Engineer: The target is a bacterial 7,8-dihydroneopterin aldolase, and the binder is a nanobody.

Target sequence: MLVKILIENLQLFGHHGVHEHERARGQFFAVDAELEFDLPSKDELSETVDYVCVIERIRAVNESSSFSLMETFAQAIAEEILRNFSRVQRVRVRVRKLHPPLPSDITVGAIAAEVIHDRSRLY

Starting design: QVQLVESGGGLVQAGGSLRLSCAASGSISSISWMGWYRQAPGKERELVAAIESKGGPTYYADSVKGRFTISRDNAKNTVYLQMNSLKPEDTAVYYCAADSRRAYHLYWGQGTQVTVSS

Modelled complex:
């Protein structure tokens, strides 16, 4: 039986964007992640995915790199999760840019990129 | 076309508190976040804290987490930095900054000196 842990609306300040001034200045992003793995056979932390550790790895990806594209940032997060949490079989990562550089007369809630990555594709 | 006016700096003993204010005016509807940078003598300017334009998400540098609080009064378009448990290492010129979706640069205030004596 497959189960999911959902991380919703993880708010980050990151230096990502296609424009150099975006990368230099930074901006707020929100990250959603869905972690799919087998139902634990025992009710123990060692049998599941520790979401605190997952959040720490997402923050590390955000802090250690400066991506041009949101999809590249999302892909890097997905890869980091799969590499560090062997129980995770499939991950869905969505990165939302909360204040996209659009003309002031255009209103959107966010612009987002989403990746879905299976363990079989990690290599 | 964004103007930033800072206030609240000064001299304080270690362990003390100060509150900085930054009022924004002009084309403020395009601001995505506001925050505070600081620059100590001989060091590069560093981002200390930031707050999203509607008062949502916040960011803090590790060196100030738990001691500094950034907040926003949306009605006054003013951002505050409450600095508690101040250390001599916090001595710097503090600059208010605003990020705008339409500008290629940050808008900057004039800077305000914060001096923490040991």

How does this design sit on the target?

Analyst: The structures and outcomes here are all computed predictions about the interface, not measurements. Numbering is sequential along each chain, with no antibody scheme.

The binder's Trp33 in CDR1, framework Leu47, and Ala50, Pro57 and Tyr59 in CDR2 gather around the target's Phe13 and Phe28. Binder Glu52 hydrogen-bonds to target His99, which binder Ser32 and Arg101 also touch. In CDR3, Asp99 forms a salt bridge with target Arg25, and Tyr104 rests against target His21.

Engineer: The first trial puts arginine in place of Glu52, methionine in place of Tyr104 and tyrosine in place of Leu106. How does it fare against the starting design?

Analyst: It is predicted to fare far worse. The original residues touch the target's Phe28, His99, His21 and Arg25, while the variant has no reliable placement. Reversing the charge beside His99 may contribute, but no single mutation can be blamed. The starting design remains the incumbent.

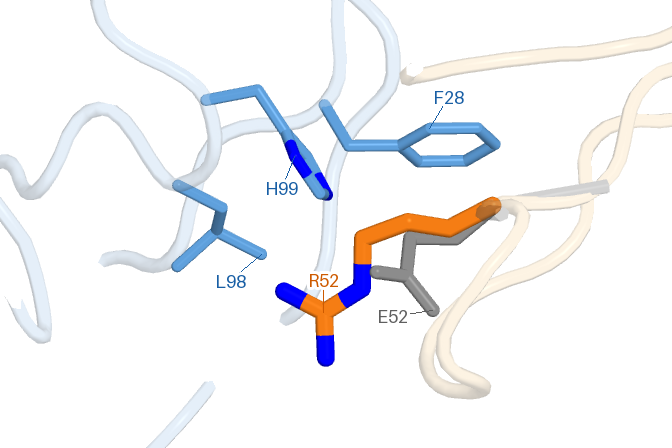
Arginine in place of Glu52, laid onto the earlier pose near target Phe28, Leu98 and His99, with the old side chain gray, the new one orange and target residues blue. Dashes in these pictures mark polar contacts in a single prediction; the description keeps to bonds found in a majority of the models.

Engineer: Should I expect serine in place of Ala103 to boost binding?

Analyst: No, expect essentially no change. Both residues hydrogen-bond to target Arg25 through the CDR3 backbone, so the added hydroxyl probably contributes little. The incumbent keeps alanine.

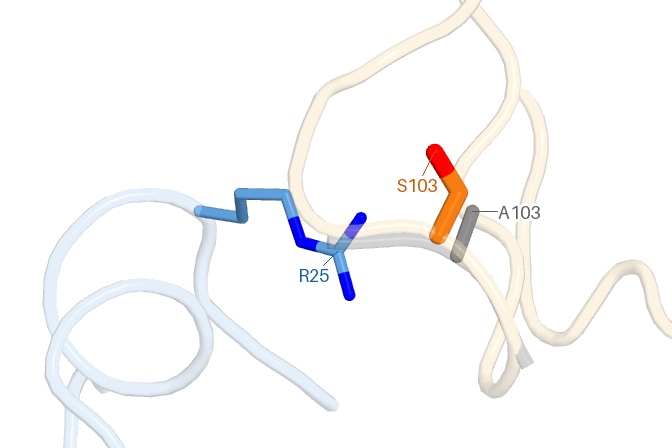
Serine in place of Ala103, beside target Arg25.

Engineer: Is binding gained or reduced with methionine in place of Ile51?

Analyst: Predicted binding is reduced. Either side chain at this CDR2 position only grazes target Phe28, so the contacts don't explain the decline. Isoleucine stays.

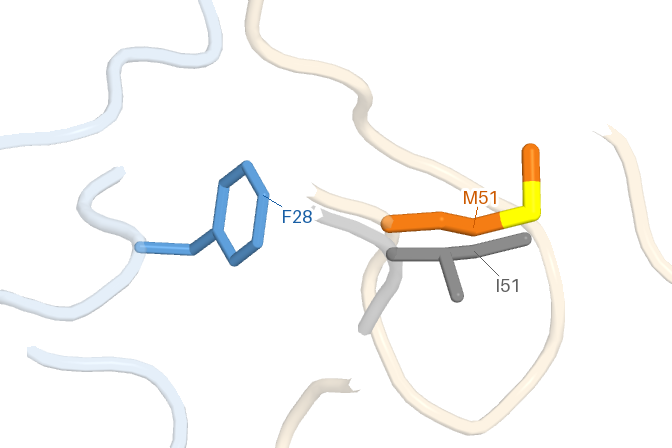
Methionine in place of Ile51, with target Phe28.

Engineer: Is valine in place of Tyr104 harmful or helpful to the complex?

Analyst: Very harmful, by prediction. Tyrosine lies against target His21, and with valine the binder cannot be placed with confidence. A short, branched side chain probably cannot replace the reach and flat face of the ring.

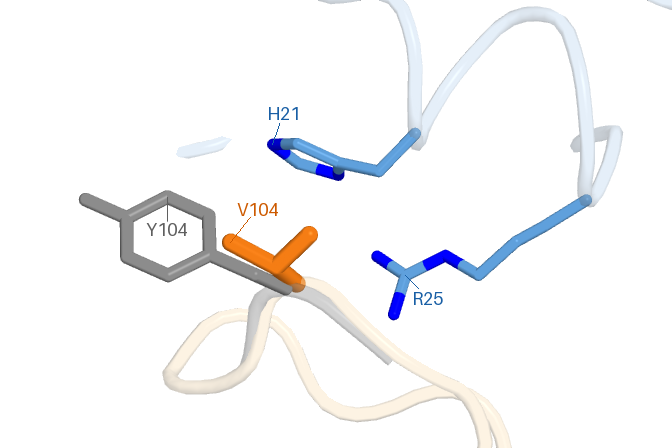
Valine in place of Tyr104, laid onto the earlier pose near target His21 and Arg25.

Engineer: Does phenylalanine in place of Asp99 strengthen the binder's hold?

Analyst: No, modelled binding gets much weaker. Aspartate pairs with the positive charge of target Arg25, whereas the variant finds no convincing pose. The cause could be the loss of a small polar group, the bulk of the ring, or both.

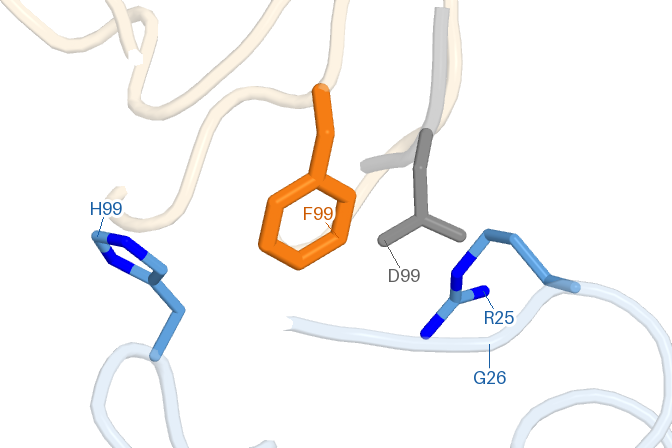
Phenylalanine in place of Asp99, with target Arg25, Gly26 and His99.

Engineer: Does it hurt binding to combine glycine in place of Ile51, arginine in place of His105 and proline in place of Leu106?

Analyst: Yes, it hurts predicted binding badly. In the incumbent, the His105 backbone hydrogen-bonds to target Arg25 and Leu106 leans on the same residue, while Ile51 hardly reaches the target. The variant's position is too uncertain to read contacts from. Glycine loosens a backbone, proline constrains one, and arginine could repel Arg25, but this trial cannot separate those effects.

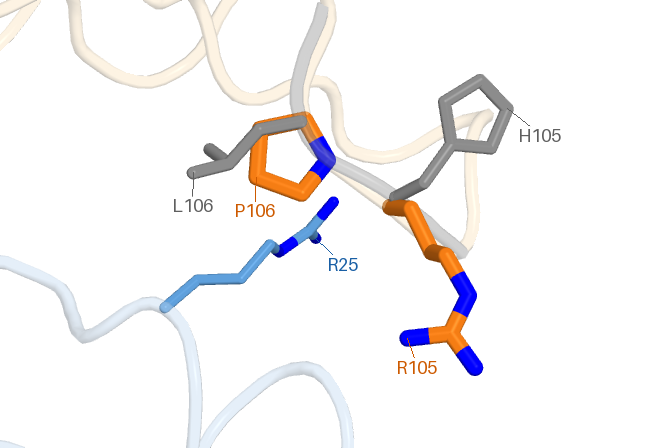
Proline in place of Leu106 and arginine in place of His105, laid onto the earlier pose near target Arg25.

Engineer: How does a variant with aspartate in place of Glu52, aspartate in place of Ser100 and serine in place of Arg102 compare with the incumbent?

Analyst: It fares better in the prediction and becomes the incumbent. Asp52 keeps the contact with target Phe28 and the hydrogen bond to His99, and binder Lys54 now meets His99 too. Asp100 only brushes target Arg25, and backbone hydrogen bonds to that arginine from binder positions 100, 103 and 105 disappear. Ser102 gives up arginine's hydrogen bond to target Ser104.

With those losses, the contacts don't readily explain the gain. A shorter acid at 52 or a more negative CDR3 near Arg25 might help, but the credit belongs to the set.

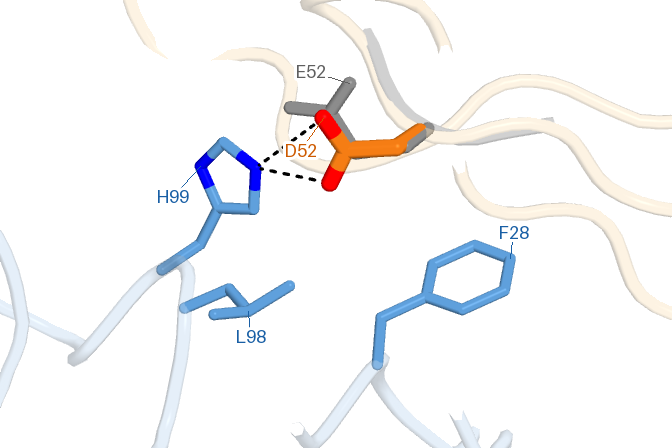
Aspartate in place of Glu52, with target Phe28, Leu98 and His99.

Engineer: Should I expect a boost from threonine in place of Ser32, aspartate in place of Trp33 and aspartate in place of Tyr104?

Analyst: No, expect a decline. Thr32 still touches target His99, and Asp104 hydrogen-bonds to target His21 and forms a salt bridge with Arg25. However, Trp33 covers target Phe13, Arg25 and Phe28 and hydrogen-bonds to the Gly26 backbone, while Asp33 scarcely reaches Phe28. Losing that large ring from an aromatic patch plausibly outweighs the new salt bridge, though the mutation isn't tested alone.

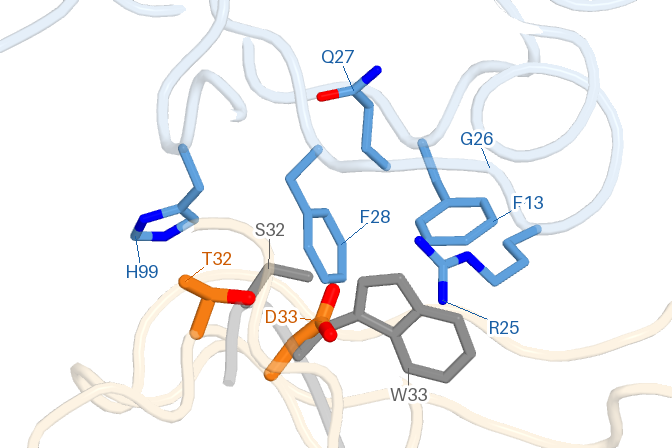
Aspartate in place of Trp33 and threonine in place of Ser32, with target Phe13, Arg25, Gly26, Phe28 and His99.

Engineer: Is binding gained or reduced with tyrosine in place of Ala50?

Analyst: Sharply reduced, in the model. Alanine's methyl group sits against target Phe28, and the tyrosine variant has no dependable pose. There is probably too little room for another ring here.

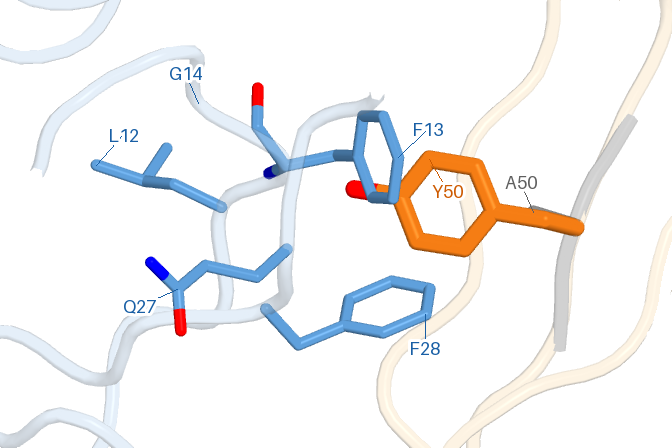
Tyrosine in place of Ala50, laid onto the earlier pose near target Phe13, Gln27 and Phe28.

Engineer: Is isoleucine in place of Asp52 harmful or helpful?

Analyst: It is predicted to be very harmful. Aspartate touches target Phe28 and hydrogen-bonds to His99, as glutamate does, but isoleucine leaves the binder's placement unresolved. Its side chain cannot make that bond, which suggests this spot needs a hydrogen-bond acceptor more than extra hydrophobic surface.

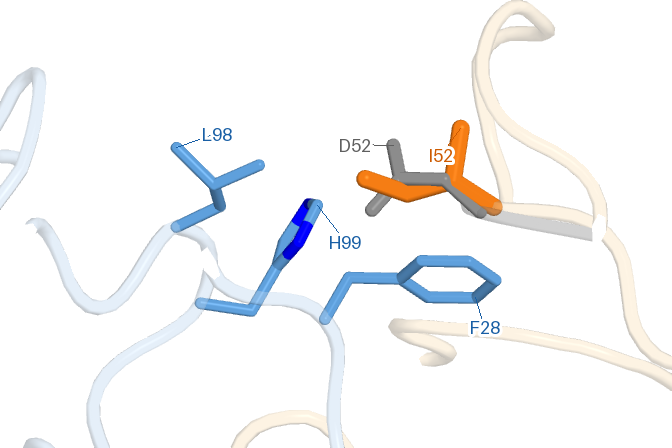
Isoleucine in place of Asp52, with target Phe28, Leu98 and His99.

Engineer: Does threonine in place of Leu106 strengthen the hold on the target?

Analyst: Yes, it strengthens predicted binding and is carried forward. Leucine lies against target Arg25, whereas threonine, smaller and polar, hydrogen-bonds to target His21. Binder Asp99 also trades its Arg25 salt bridge for a hydrogen bond to His21. Elsewhere, binder Ser32 gains a backbone hydrogen bond to target His99, and binder Arg101 meets target Glu22. The benefit may come from this wider rearrangement, and the salt bridge appears dispensable.

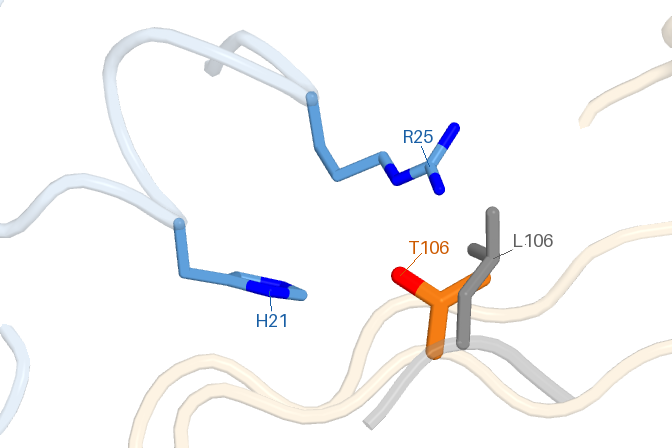
Threonine in place of Leu106, with target His21 and Arg25.

Engineer: Does tyrosine in place of Asp99 hurt binding?

Analyst: Yes, computed binding suffers greatly. Aspartate now hydrogen-bonds to target His21, and no trustworthy pose emerges with tyrosine. Phenylalanine also does poorly when aspartate's partner is Arg25, so a bulky ring probably fits badly in either arrangement.

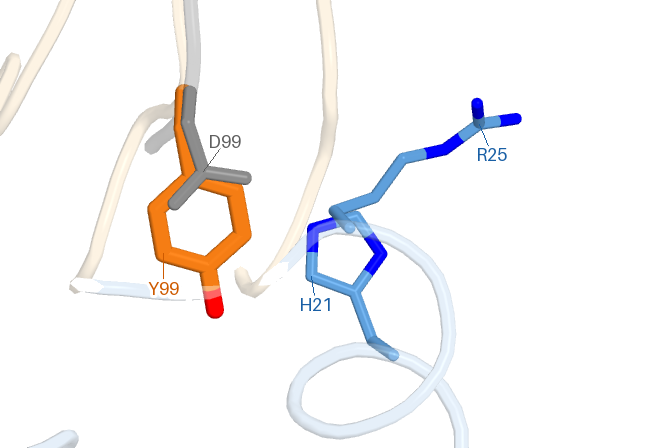
Tyrosine in place of Asp99, laid onto the earlier pose near target His21 and Arg25.

Engineer: How does leucine in place of Arg101 fare against the incumbent?

Analyst: It is predicted to fare better, making this the new incumbent. Arginine touches target Glu22, Gln27 and Pro101 and hydrogen-bonds to the Gly26 backbone. Leucine gives up Glu22 and that bond, and nestles against Gln27, His99 and Pro101. A compact hydrophobic side chain may suit those histidine and proline rings better.

Binder Trp33, Ala50 and Asp99 also gain packing against target Gly26, Phe13 and His21, respectively. Thr106 loses its hydrogen bond to His21, so that bond seems unnecessary here.

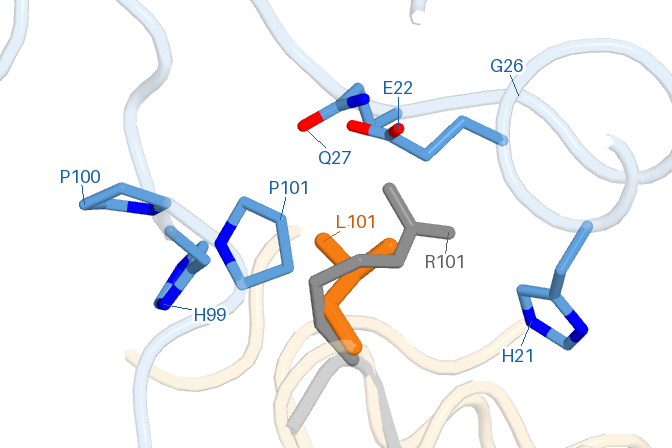
Leucine in place of Arg101, with target Glu22, Gly26, Gln27, His99 and Pro101.

Engineer: Should I expect a boost from valine in place of Ala50, leucine in place of Ser53 and arginine in place of Thr106?

Analyst: No, expect a steep decline. Ala50 fits against target Phe13 and Phe28, while Ser53 in CDR2 skims target His99 and Thr106 skims His21 and Arg25. The variant cannot be positioned reliably. Crowding at 50 would agree with the tyrosine trial there, but every one of these side chains grows, and any could be responsible.

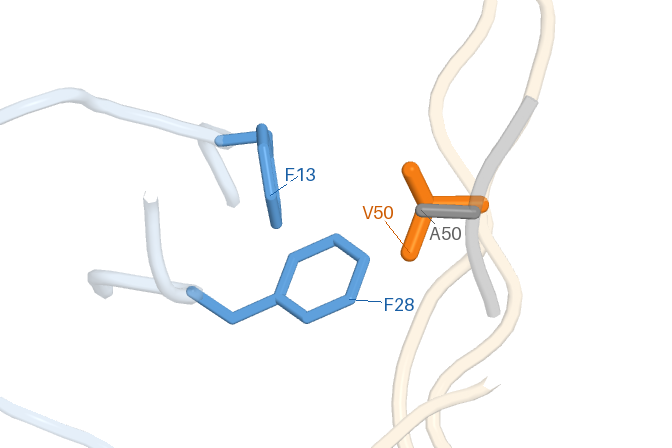
Valine in place of Ala50, with target Phe13 and Phe28.

Engineer: Is binding gained or reduced with leucine in place of Pro57?

Analyst: Neither; predicted binding is about the same. Both residues lie against target Gln11 and Phe28, so either nonpolar side chain seems adequate. The incumbent keeps proline.

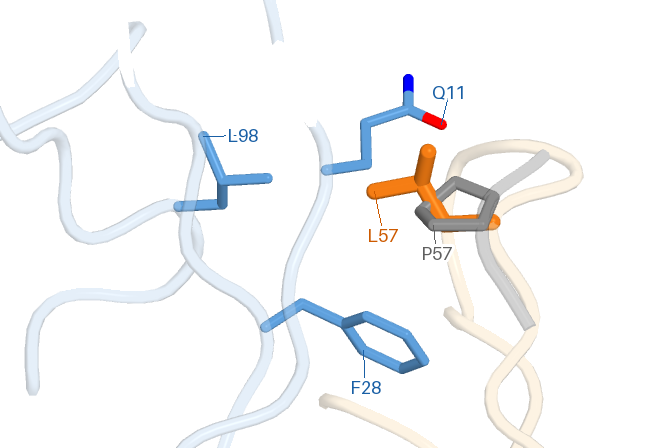
Leucine in place of Pro57, with target Gln11, Phe28 and Leu98.

Engineer: On this incumbent, is valine in place of Tyr104 harmful or helpful?

Analyst: Harmful, according to the prediction. Tyrosine now spans target His19, His21, Glu22 and Pro101, with a backbone hydrogen bond to His21. Valine retains only the packing against His21, and a new hydrogen bond from binder Ser102 to the backbone of target Leu102 apparently doesn't compensate. Both valine trials suggest that the ring's breadth matters.

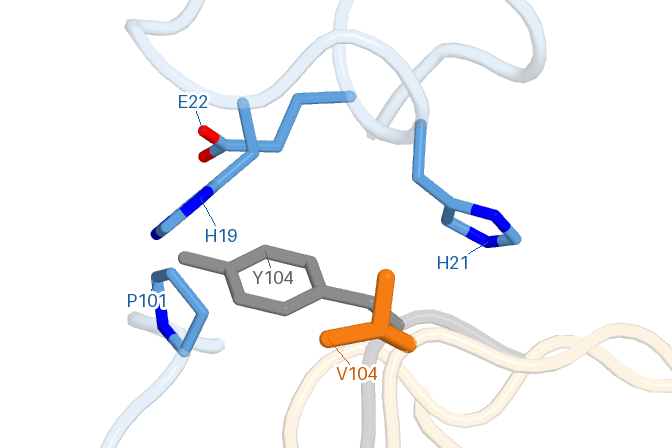
Valine in place of Tyr104, with target His19, His21, Glu22 and Pro101.

Engineer: Which design comes out best overall?

Analyst: The one with aspartate in place of both Glu52 and Ser100, leucine in place of Arg101, serine in place of Arg102 and threonine in place of Leu106. It is predicted to be far better than the start, with a confidently modelled interface.

Final design: QVQLVESGGGLVQAGGSLRLSCAASGSISSISWMGWYRQAPGKERELVAAIDSKGGPTYYADSVKGRFTISRDNAKNTVYLQMNSLKPEDTAVYYCAADDLSAYHTYWGQGTQVTVSS

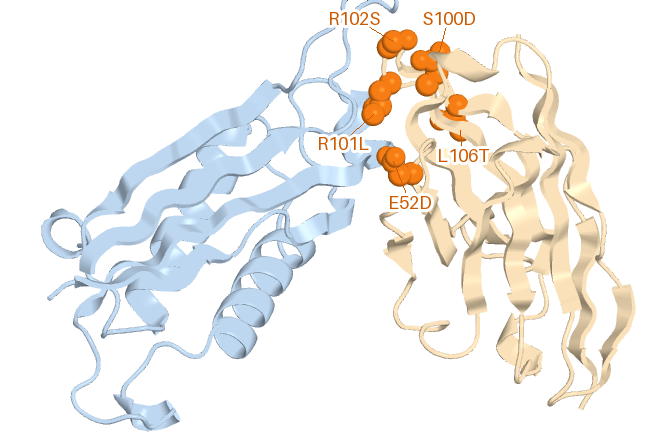
The whole final complex, with the target pale blue, the binder pale orange and side chains that differ from the start as orange spheres.

Engineer: What does this target want from a binder?

Analyst: The predictions favor covering the target's Phe13 and Phe28 with aromatic and nonpolar side chains: binder Trp33 and Tyr59, supported by Leu47, a small Ala50, and proline or leucine at 57. Around target His99, they favor an acid at binder position 52, with Ser32 alongside and a hydrophobic Leu101 reaching to target Pro101. Around target His21, they favor the binder's small, polar Asp99 and broad, aromatic Tyr104, with threonine over leucine at 106.

They disfavor rings at binder positions 50 and 99, methionine at 51, isoleucine at 52 and valine at 104. Removing the ring at 33 also looks costly, though that evidence comes from a combined trial. Overall, they seem to favor side chains that fit the local surface over accumulating salt bridges or hydrogen bonds to target Arg25.